The target was a bacterial anti-sigma factor antagonist.

Target sequence: MQTLLIRPRKTQLETTAILQPQGSLTNNSVTWFIHQVNAAVMSEKHFSVVIDMNQVDSIDSAGLMAIVNAMKLAQRANKRFCLCSVPRSVSMILELTQLDGVLEIFESISELDSIFEIAA

Starting antibody Fv, numbered sequentially along each chain: VH: DVQLQQSGAELVRPGASVKLSCKASGYFAELLDRHWVKQTPVHGLEWIGAIDMFTGKTAYSQKFKGKATKTADKSSSTAYMELRSLTSEDSAVYYCTIYYRSSRSLAYWGQGTLVTVSS VL: DIVMTQSPKSMSMSVGERVTLSCKASENVNKYLSWYQQKPEQSPKLLIYGASKRHTGVPDRFTGSGSATDFTLTLSSVQAEDLADYYCGQGGSYPITFGAGTKLELK

A model of the two together, with the target as the first chain:
């Protein structure tokens, strides 16, 4: 058994789509995000999708459902879907809704190089 | 807020099969991964495997391949594990647990189901 | 499979004493190390995740530390209700594996 299971290859970032929404992920602002994330999940150029939440300052039920639906789409496409850099205001909402149990989350984008593993 | 309810104790004969259940309640409970853990005095805690409740994809510890089969009923947020060809080695407490992908930990545990295999 | 080795196997303590439990992994598990408490006749409960983060409702006297392969759980002042078996487990890769446990008893 090789250690490839716990060490990402250097090219993993090259096959990862990274999306950085800014501001609010709410009913009035989420449509562009939905379009972009669905395109990234369905693209044959990427094996994983990461949403960098560093610049998201608020989220409502529409934003939460957009993220959940993107995760479901990625799972059906056999692709990894992760969040990173989730601000405390957003992480509190994820905890209240149990989505912190459902969503794979990293503290920062720099962890992607060292933590990618073969999904079961 | 996540609650797990496992099925009741089982007393069974060698060679039989048993199907254990684990129902989760709470927000998005139908999307939370179910993991199963066996506990015996001899071997301690042993991870059996996992099931993705949304996709139905499974993973098994090598030791339990062929012994355990996991299925899911997404609409009722209930995971099932069938143990077949029971022997005395299968007598144990079987826990259903919730794996949290953010913490990568078994965050919630059911009450356990005692399975006793006796001749 | 990643082997988790716990020490000591058991420990007798008086209320108020400081306790340190050790957990060593055979391979780097990053921070994906958890501590579980199991009281008699009960199921395990998560105490610590991510090596050092307390699960909801866990008292401040429980402190986790370490990374990569060497981890500790410290109780700053043992209480009577802390009598239990303590298990470490890694959850970063399959198969998820556990240590053999440390039994904490009162004198």
């Amino acid at each position: 058994m090789q250690t490839l299971l716990i060490r990402p290859r250097k090219t993993q970032l090259e096959t990862t789509a990274i999306l950085q929404p800014q501001g609010s992920l709410t009913n009035n602002s989420v449509t562009w995000f939905i379009h972009q994330v669905n395109a990234a999940v369905m693209s044959e150029k990427h094996f994983s999708v990461v949403i960098d939440m560093n610049q998201v300052d608020s989220i409502d039920s529409a934003g939460l459902m957009a993220i959940v639906n993107a995760m479901k789409l990625a799972q059906r496409a056999n692709k990894r879907f992760c969040l990173c850099s989730v601000p405390r205001s957003v992480s509190m909402i994820l905890e209240l809704t149990q989505l912190d149990g459902v969503l794979e989350i990293f503290e920062s984008i720099s962890e992607l190089d060292s933590i990618f593993e073969i999904a079961a | 807020d996540v609650q797990l309810q496992q099925s009741g104790a089982e007393l069974v004969r060698p060679g039989a099969s048993v199907k254990l259940s684990c129902k989760a309640s709470g927000y998005f409970a139908e999307l939370l991964d179910r993991h199963w853990v066996k506990q015996t005095p001899v071997h301690g805690l042993e991870w059996i495997g996992a099931i993705d409740m949304f996709t139905g994809k499974t993973a098994y510890s090598q030791k339990f391949k062929g012994k355990a089969t996991k299925t899911a009923d997404k609409s009722s947020s209930t995971a099932y594990m069938e143990l077949r060809s029971l022997t005395s080695e299968d007598s144990a407490v079987y826990y259903c647990t919730i794996y949290y992908r953010s913490s990568r930990s078994l965050a919630y545990w059911g009450q356990g189901t005692l399975v006793t295999v006796s001749s | 499979d990643i082997v988790m080795t716990q020490s000591p196997k058991s420990m007798s303590m008086s209320v108020g004493e400081r306790v340190t439990l050790s957990c060593k992994a055979s391979e780097n598990v990053n921070k994906y190390l958890s501590w579980y408490q199991q009281k008699p006749e009960q199921s395990p409960k998560l105490l610590i995740y991510g090596a050092s983060k307390r699960h909801t409702g866990v008292p401040d006297r429980f402190t986790g530390s370490g990374s990569a392969t060497d981890f500790t759980l410290t109780l700053s002042s043992v209480q009577a209700e802390d009598l239990a078996d303590y298990y470490c487990g890694q959850g970063g890769s399959y198969p998820i594996t556990f240590g053999a446990g440390t039994k904490l008893e009162l004198k």

All structures and binding effects here were computed rather than measured, and may be mistaken.

The first variant combined heavy-chain R101Y with light-chain Y32W. Heavy-chain Arg101, in CDR-H3, made a backbone-to-backbone hydrogen bond with target Gly101 and lay against target Val102 and Glu104, while light-chain Tyr32 only grazed target Phe106 and Ile115. Predicted affinity fell sharply, and the starting antibody remained the working design. The variant could not be placed reliably on the target. Losing a flexible, positive side chain beside a glutamate may have mattered, but the larger light-chain ring could also have been responsible.

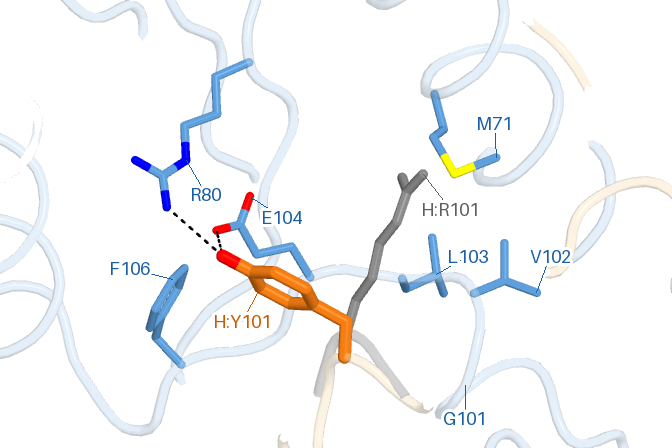
Heavy-chain R101Y near target Gly101, Val102 and Glu104, with the old side chain in gray, the new one in orange and target residues in blue. These views use one predicted model apiece and draw its polar contacts as dashes; some don't hold up in repeat predictions, and the text doesn't count them.

Heavy-chain Y100L altered the adjacent CDR-H3 position, where tyrosine hydrogen-bonded to target Gln98 and rested on target Asp100 and Gly101. The predicted effect was strongly negative, and the mutation was dropped. No dependable binding arrangement emerged. Glycine leaves the target backbone exposed, and a flat ring probably covered that surface better than branched leucine could, although the hydroxyl was lost as well.

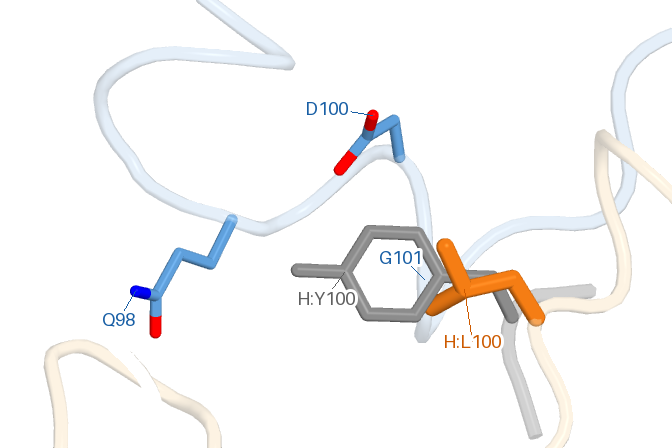
Heavy-chain Y100L beside target Gln98, Asp100 and Gly101.

Next came heavy-chain L32M and Y100F. Leu32, in CDR-H1, touched target Gly101 and Val102, next to the patch covered by Tyr100. Predicted affinity was essentially unchanged, so the working design stayed as it was. Met32 kept leucine's contacts and reached target Gln98, while Phe100 still covered target Asp100 and Gly101. The tyrosine's hydrogen bond disappeared, as did the backbone bond of heavy-chain Arg101 and the contacts of heavy-chain Val2 and Tyr27 with target Gln98. The hydroxyl looked dispensable, though gains and losses may have cancelled.

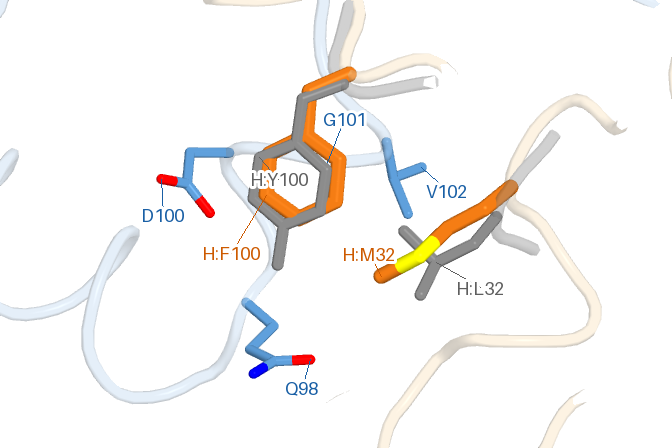
Heavy-chain L32M and Y100F with target Gln98, Asp100, Gly101 and Val102.

Heavy-chain F54D and Y100K replaced aromatic rings with charges. Phe54, in CDR-H2, lay across Lys72, Gln75 and Arg76 of a target helix, and Tyr100 sat on the target's Gln98 to Gly101 stretch. The modelled interaction got weaker, and neither mutation was kept. Lys100 formed a salt bridge with target Asp100, but Asp54 touched only target Lys72. Complementary charge apparently did not repay the lost ring packing, perhaps because exposed charges are already well satisfied by water.

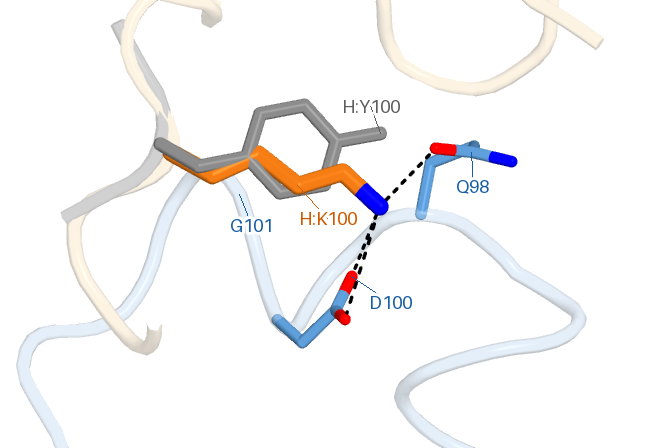
Heavy-chain Y100K near target Gln98, Asp100 and Gly101.

Another variant paired heavy-chain T55I with Y100F. Thr55, in CDR-H2, leaned on target Gln75, and Tyr100 had its hydrogen bond to target Gln98. The modelled interface improved, and this became the working design. Ile55 still met target Gln75, and Phe100 stayed on target Asp100 and Gly101 without the hydrogen bond, while heavy-chain Tyr27 lost touch with target Gln98. Isoleucine may have offered more nonpolar surface to the glutamine's methylene groups, but neither mutation was tested alone.

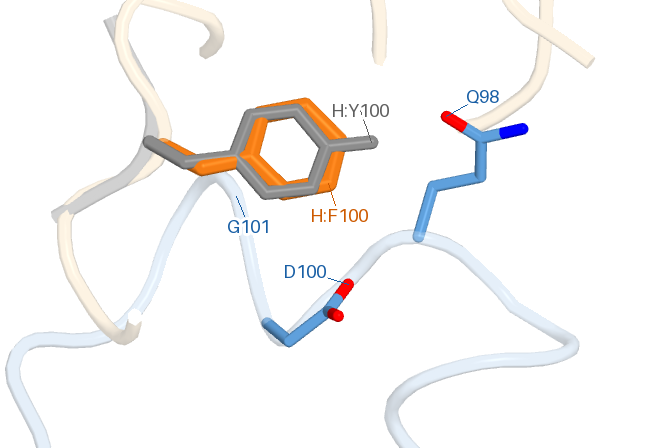
Heavy-chain Y100F against target Gln98, Asp100 and Gly101.

Heavy-chain Y27W enlarged a CDR-H1 residue that now touched only target Thr97. By the score, the variant was neither superior nor inferior, and tyrosine was retained. Tryptophan met the same threonine and gained no other partner, suggesting that extra ring area had little to cover there.

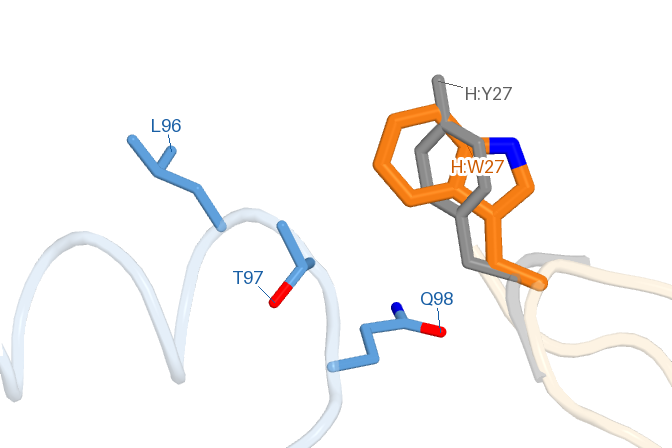
Heavy-chain Y27W beside target Leu96, Thr97 and Gln98.

Heavy-chain L32Q was then combined with the reversions I55T and F100Y. Leu32 had contacted target Gly101 and Val102, Ile55 target Gln75, and Phe100 target Asp100 and Gly101. The modelled interface deteriorated badly, and the variant was set aside. The antibody shifted: Gln32 only brushed target Glu104, Thr55 had no stable partner, and Tyr100 moved onto target Val102 to Glu104. Heavy-chain Asp52 and Phe54 both let go of target Gln75. Since the reversions merely restored starting residues, the polar glutamine was the likeliest cause of the displacement.

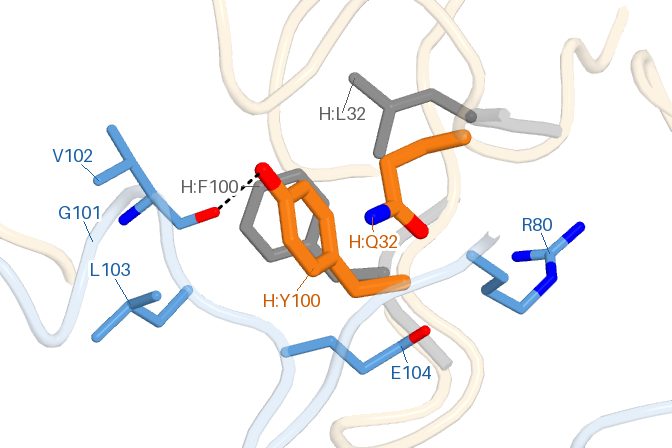
Heavy-chain F100Y and L32Q near target Gly101 to Glu104, with the old binder laid onto the new pose.

Heavy-chain L32H changed only the leucine that sat on target Gly101 and Val102. Predicted affinity fell steeply, so leucine stayed. The antibody adopted a different pose, in which His32 hydrogen-bonded to target Glu104 and the backbone of target Val102. These new bonds did not rescue it, which suggested that the original site suited a nonpolar side chain.

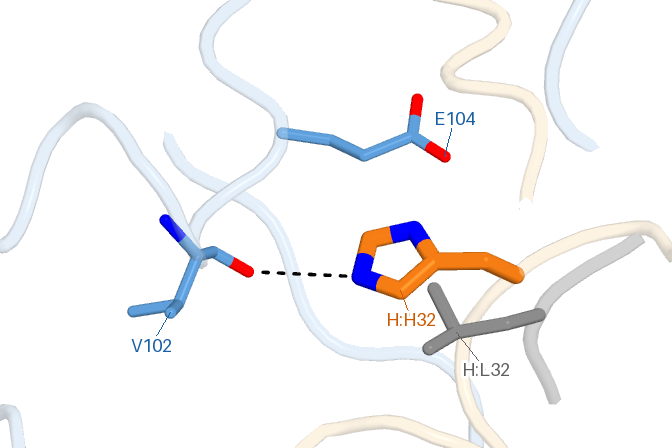
Heavy-chain L32H with target Val102 and Glu104, with the old binder laid onto the new pose.

The following variant carried heavy-chain F28L, L32E and F100Y. Phe28, in CDR-H1, nestled against target Met65, Thr97 and Leu99, while Leu32 and Phe100 together covered target Asp100 to Val102. The modelled interaction got much weaker, and all of the mutations were discarded. With no trustworthy placement, there were no new contacts to read. A carboxylate beside target Val102 would be costly to bury, and shrinking Phe28 may have added to the damage.

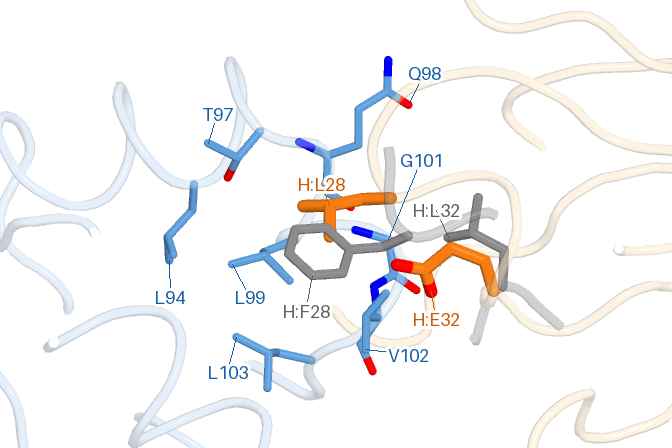
Heavy-chain F28L and L32E near target Thr97, Leu99 and Val102, with the variant laid onto the earlier design's pose.

Heavy-chain F28W put a larger ring where phenylalanine met target Met65, Thr97 and Leu99. The predicted effect was neutral, and the working design kept Phe28. Tryptophan retained target Leu99, reached target Val68, Gln98 and Val102, and hydrogen-bonded to the backbone of target Thr97, but gave up target Met65. This largely hydrophobic patch seemed to accept either ring, with wider contact bringing no clear advantage.

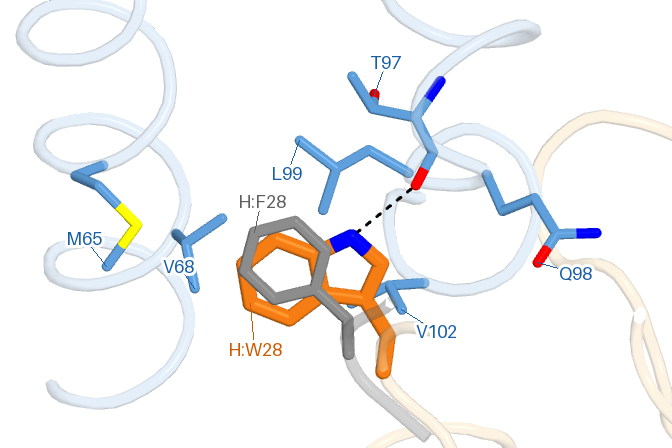
Heavy-chain F28W among target Met65, Val68, Thr97, Gln98, Leu99 and Val102.

Heavy-chain L32V, F54W and K57V came together. Leu32 lay on target Gly101 and Val102, Phe54 spanned target Lys72, Gln75 and Arg76, and Lys57, in CDR-H2, hydrogen-bonded to target Asn78. The variant was far inferior by the score and went no further. Its position on the target was left uncertain. Valine might have been too short at position 32, tryptophan too bulky at 54, or the lysine's hydrogen bond missed; these possibilities could not be separated.

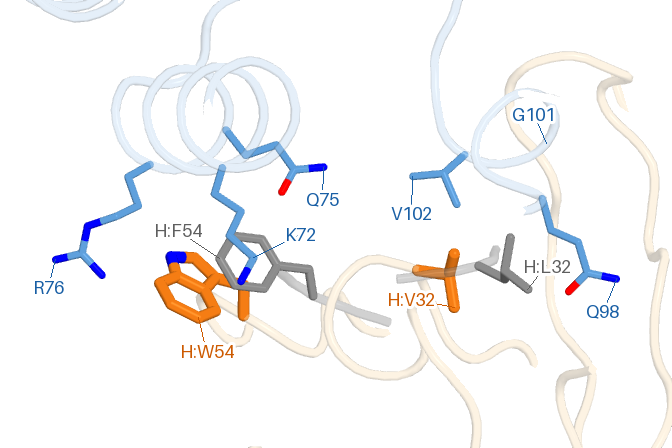
Heavy-chain F54W and L32V near target Lys72, Gln75, Arg76, Gly101 and Val102.

Heavy-chain Y27H and L32M were joined by light-chain N30Y. Heavy-chain Tyr27 touched target Thr97 and Leu32 touched target Gly101 and Val102, whereas light-chain Asn30, in CDR-L1, had no consistent contact. Predicted affinity rose, and the variant became the working design. Light-chain Tyr30 settled on target Ile115 and Ile118, and light-chain Tyr32 also engaged target Ile115. Heavy-chain Met32 added target Gln98, His27 made only glancing contacts, and Phe28 left target Met65. The new hydrophobic packing near the target's C-terminus was a plausible source of the gain, though it was not isolated.

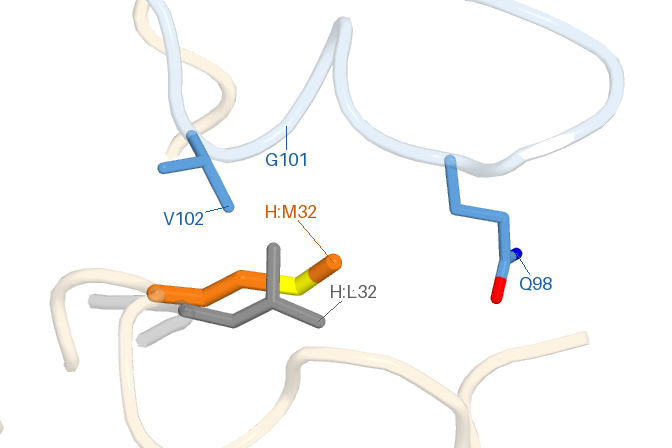
Heavy-chain L32M against target Gln98, Gly101 and Val102.

Heavy-chain D52N removed the charge from a CDR-H2 residue that hydrogen-bonded to target Gln75. The predicted effect was positive, and Asn52 was carried forward. The amide preserved that bond and also touched target Ala120. Heavy-chain Lys57 reached target Ala120 too, and heavy-chain Tyr99 and Arg101 met target Ile118, although some CDR-H3 contacts with target Val102, Glu104 and Ile105 were lost. A neutral side chain probably let the target's tail, with its acidic end, lie closer.

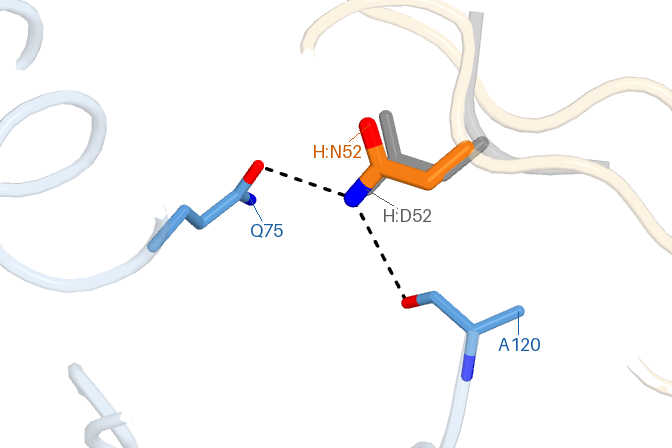
Heavy-chain D52N between target Gln75 and Ala120.

Heavy-chain F28Y, F100Y and R101A were then tried together. Phe28 was by then on target Met65 and Leu99, and Phe100 on target Asp100 and Gly101. Arg101 touched target Val102 and Ile118 and hydrogen-bonded to the backbones of target Gly101 and Ala120. The modelled interface deteriorated, leaving the working design unchanged. Tyr28 kept only target Leu99, while Tyr100 packed as before. Ala101 preserved the bond to target Gly101 but lost the tail, as did heavy-chain Asn52 and Tyr99. The long arginine may have helped hold that tail, though the added hydroxyls could also have contributed.

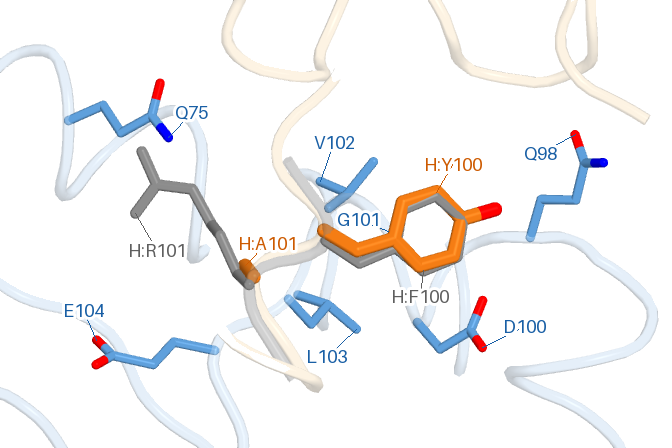
Heavy-chain R101A and F100Y along target Asp100 to Glu104.

Heavy-chain L31F was paired with N52D. Leu31, in CDR-H1, sat between target Lys72 and Val102, and Asn52 linked target Gln75 and Ala120. The predicted effect was heavily negative, and both mutations were rejected. Phe31 kept the same partners, but Asp52 scarcely reached target Gln75. Heavy-chain Met32 lost target Val102, and heavy-chain Lys57 and Tyr99 lost the target's tail. Restoring the charge presumably undid the earlier gain, and the larger ring may have crowded its neighbours.

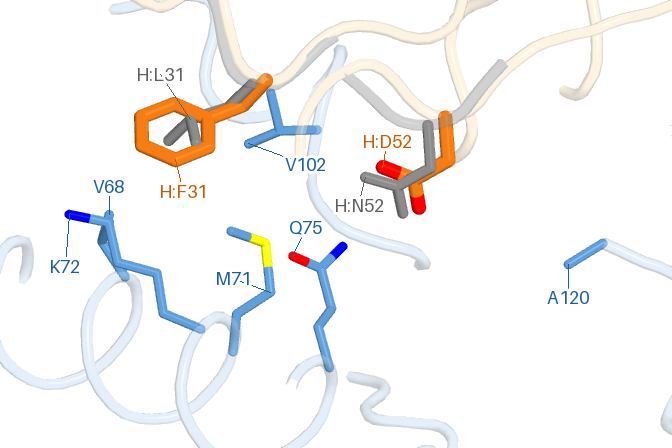
Heavy-chain L31F and N52D near target Lys72, Gln75, Val102 and Ala120.

The best design overall carried heavy-chain Y27H, L32M, D52N, T55I and Y100F with light-chain N30Y. It was far superior to the start by the score, and its interface was predicted with confidence.

Final sequence: VH: DVQLQQSGAELVRPGASVKLSCKASGHFAELMDRHWVKQTPVHGLEWIGAINMFIGKTAYSQKFKGKATKTADKSSSTAYMELRSLTSEDSAVYYCTIYFRSSRSLAYWGQGTLVTVSS VL: DIVMTQSPKSMSMSVGERVTLSCKASENVYKYLSWYQQKPEQSPKLLIYGASKRHTGVPDRFTGSGSATDFTLTLSSVQAEDLADYYCGQGGSYPITFGAGTKLELK

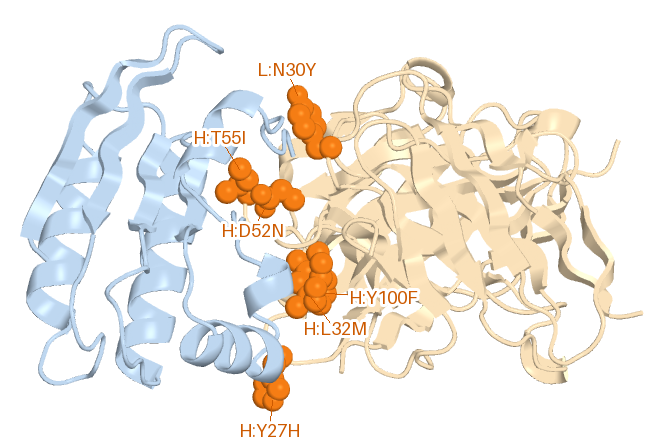
The whole final complex, with the target pale blue, the binder pale orange and side chains that differ from the start as orange spheres.

The predictions favored a binder that covered the target's Leu99 to Val102 stretch with nonpolar side chains: phenylalanine or tryptophan at heavy-chain 28, leucine at 31, leucine or methionine at 32, and an aromatic ring at 100. Alongside these, heavy-chain Arg101 and Ser102 paired backbones with the target, and heavy-chain Arg104 formed a salt bridge with target Glu104. On the target's Lys72 to Arg76 helix, the favored combination was heavy-chain Phe54, Ile55 and a neutral Asn52, with Lys57 reaching target Asn78. The target's tail offered further surface to light-chain Tyr30 and heavy-chain Tyr99 and Arg101.

The predictions argued against polar or charged residues at heavy-chain 32, leucine at 100 and a negative charge at 52. Replacing heavy-chain Phe54 or Arg101 also looked risky, although those changes were only seen alongside others. A new hydrogen bond or salt bridge was no guarantee of higher predicted affinity when existing packing was lost.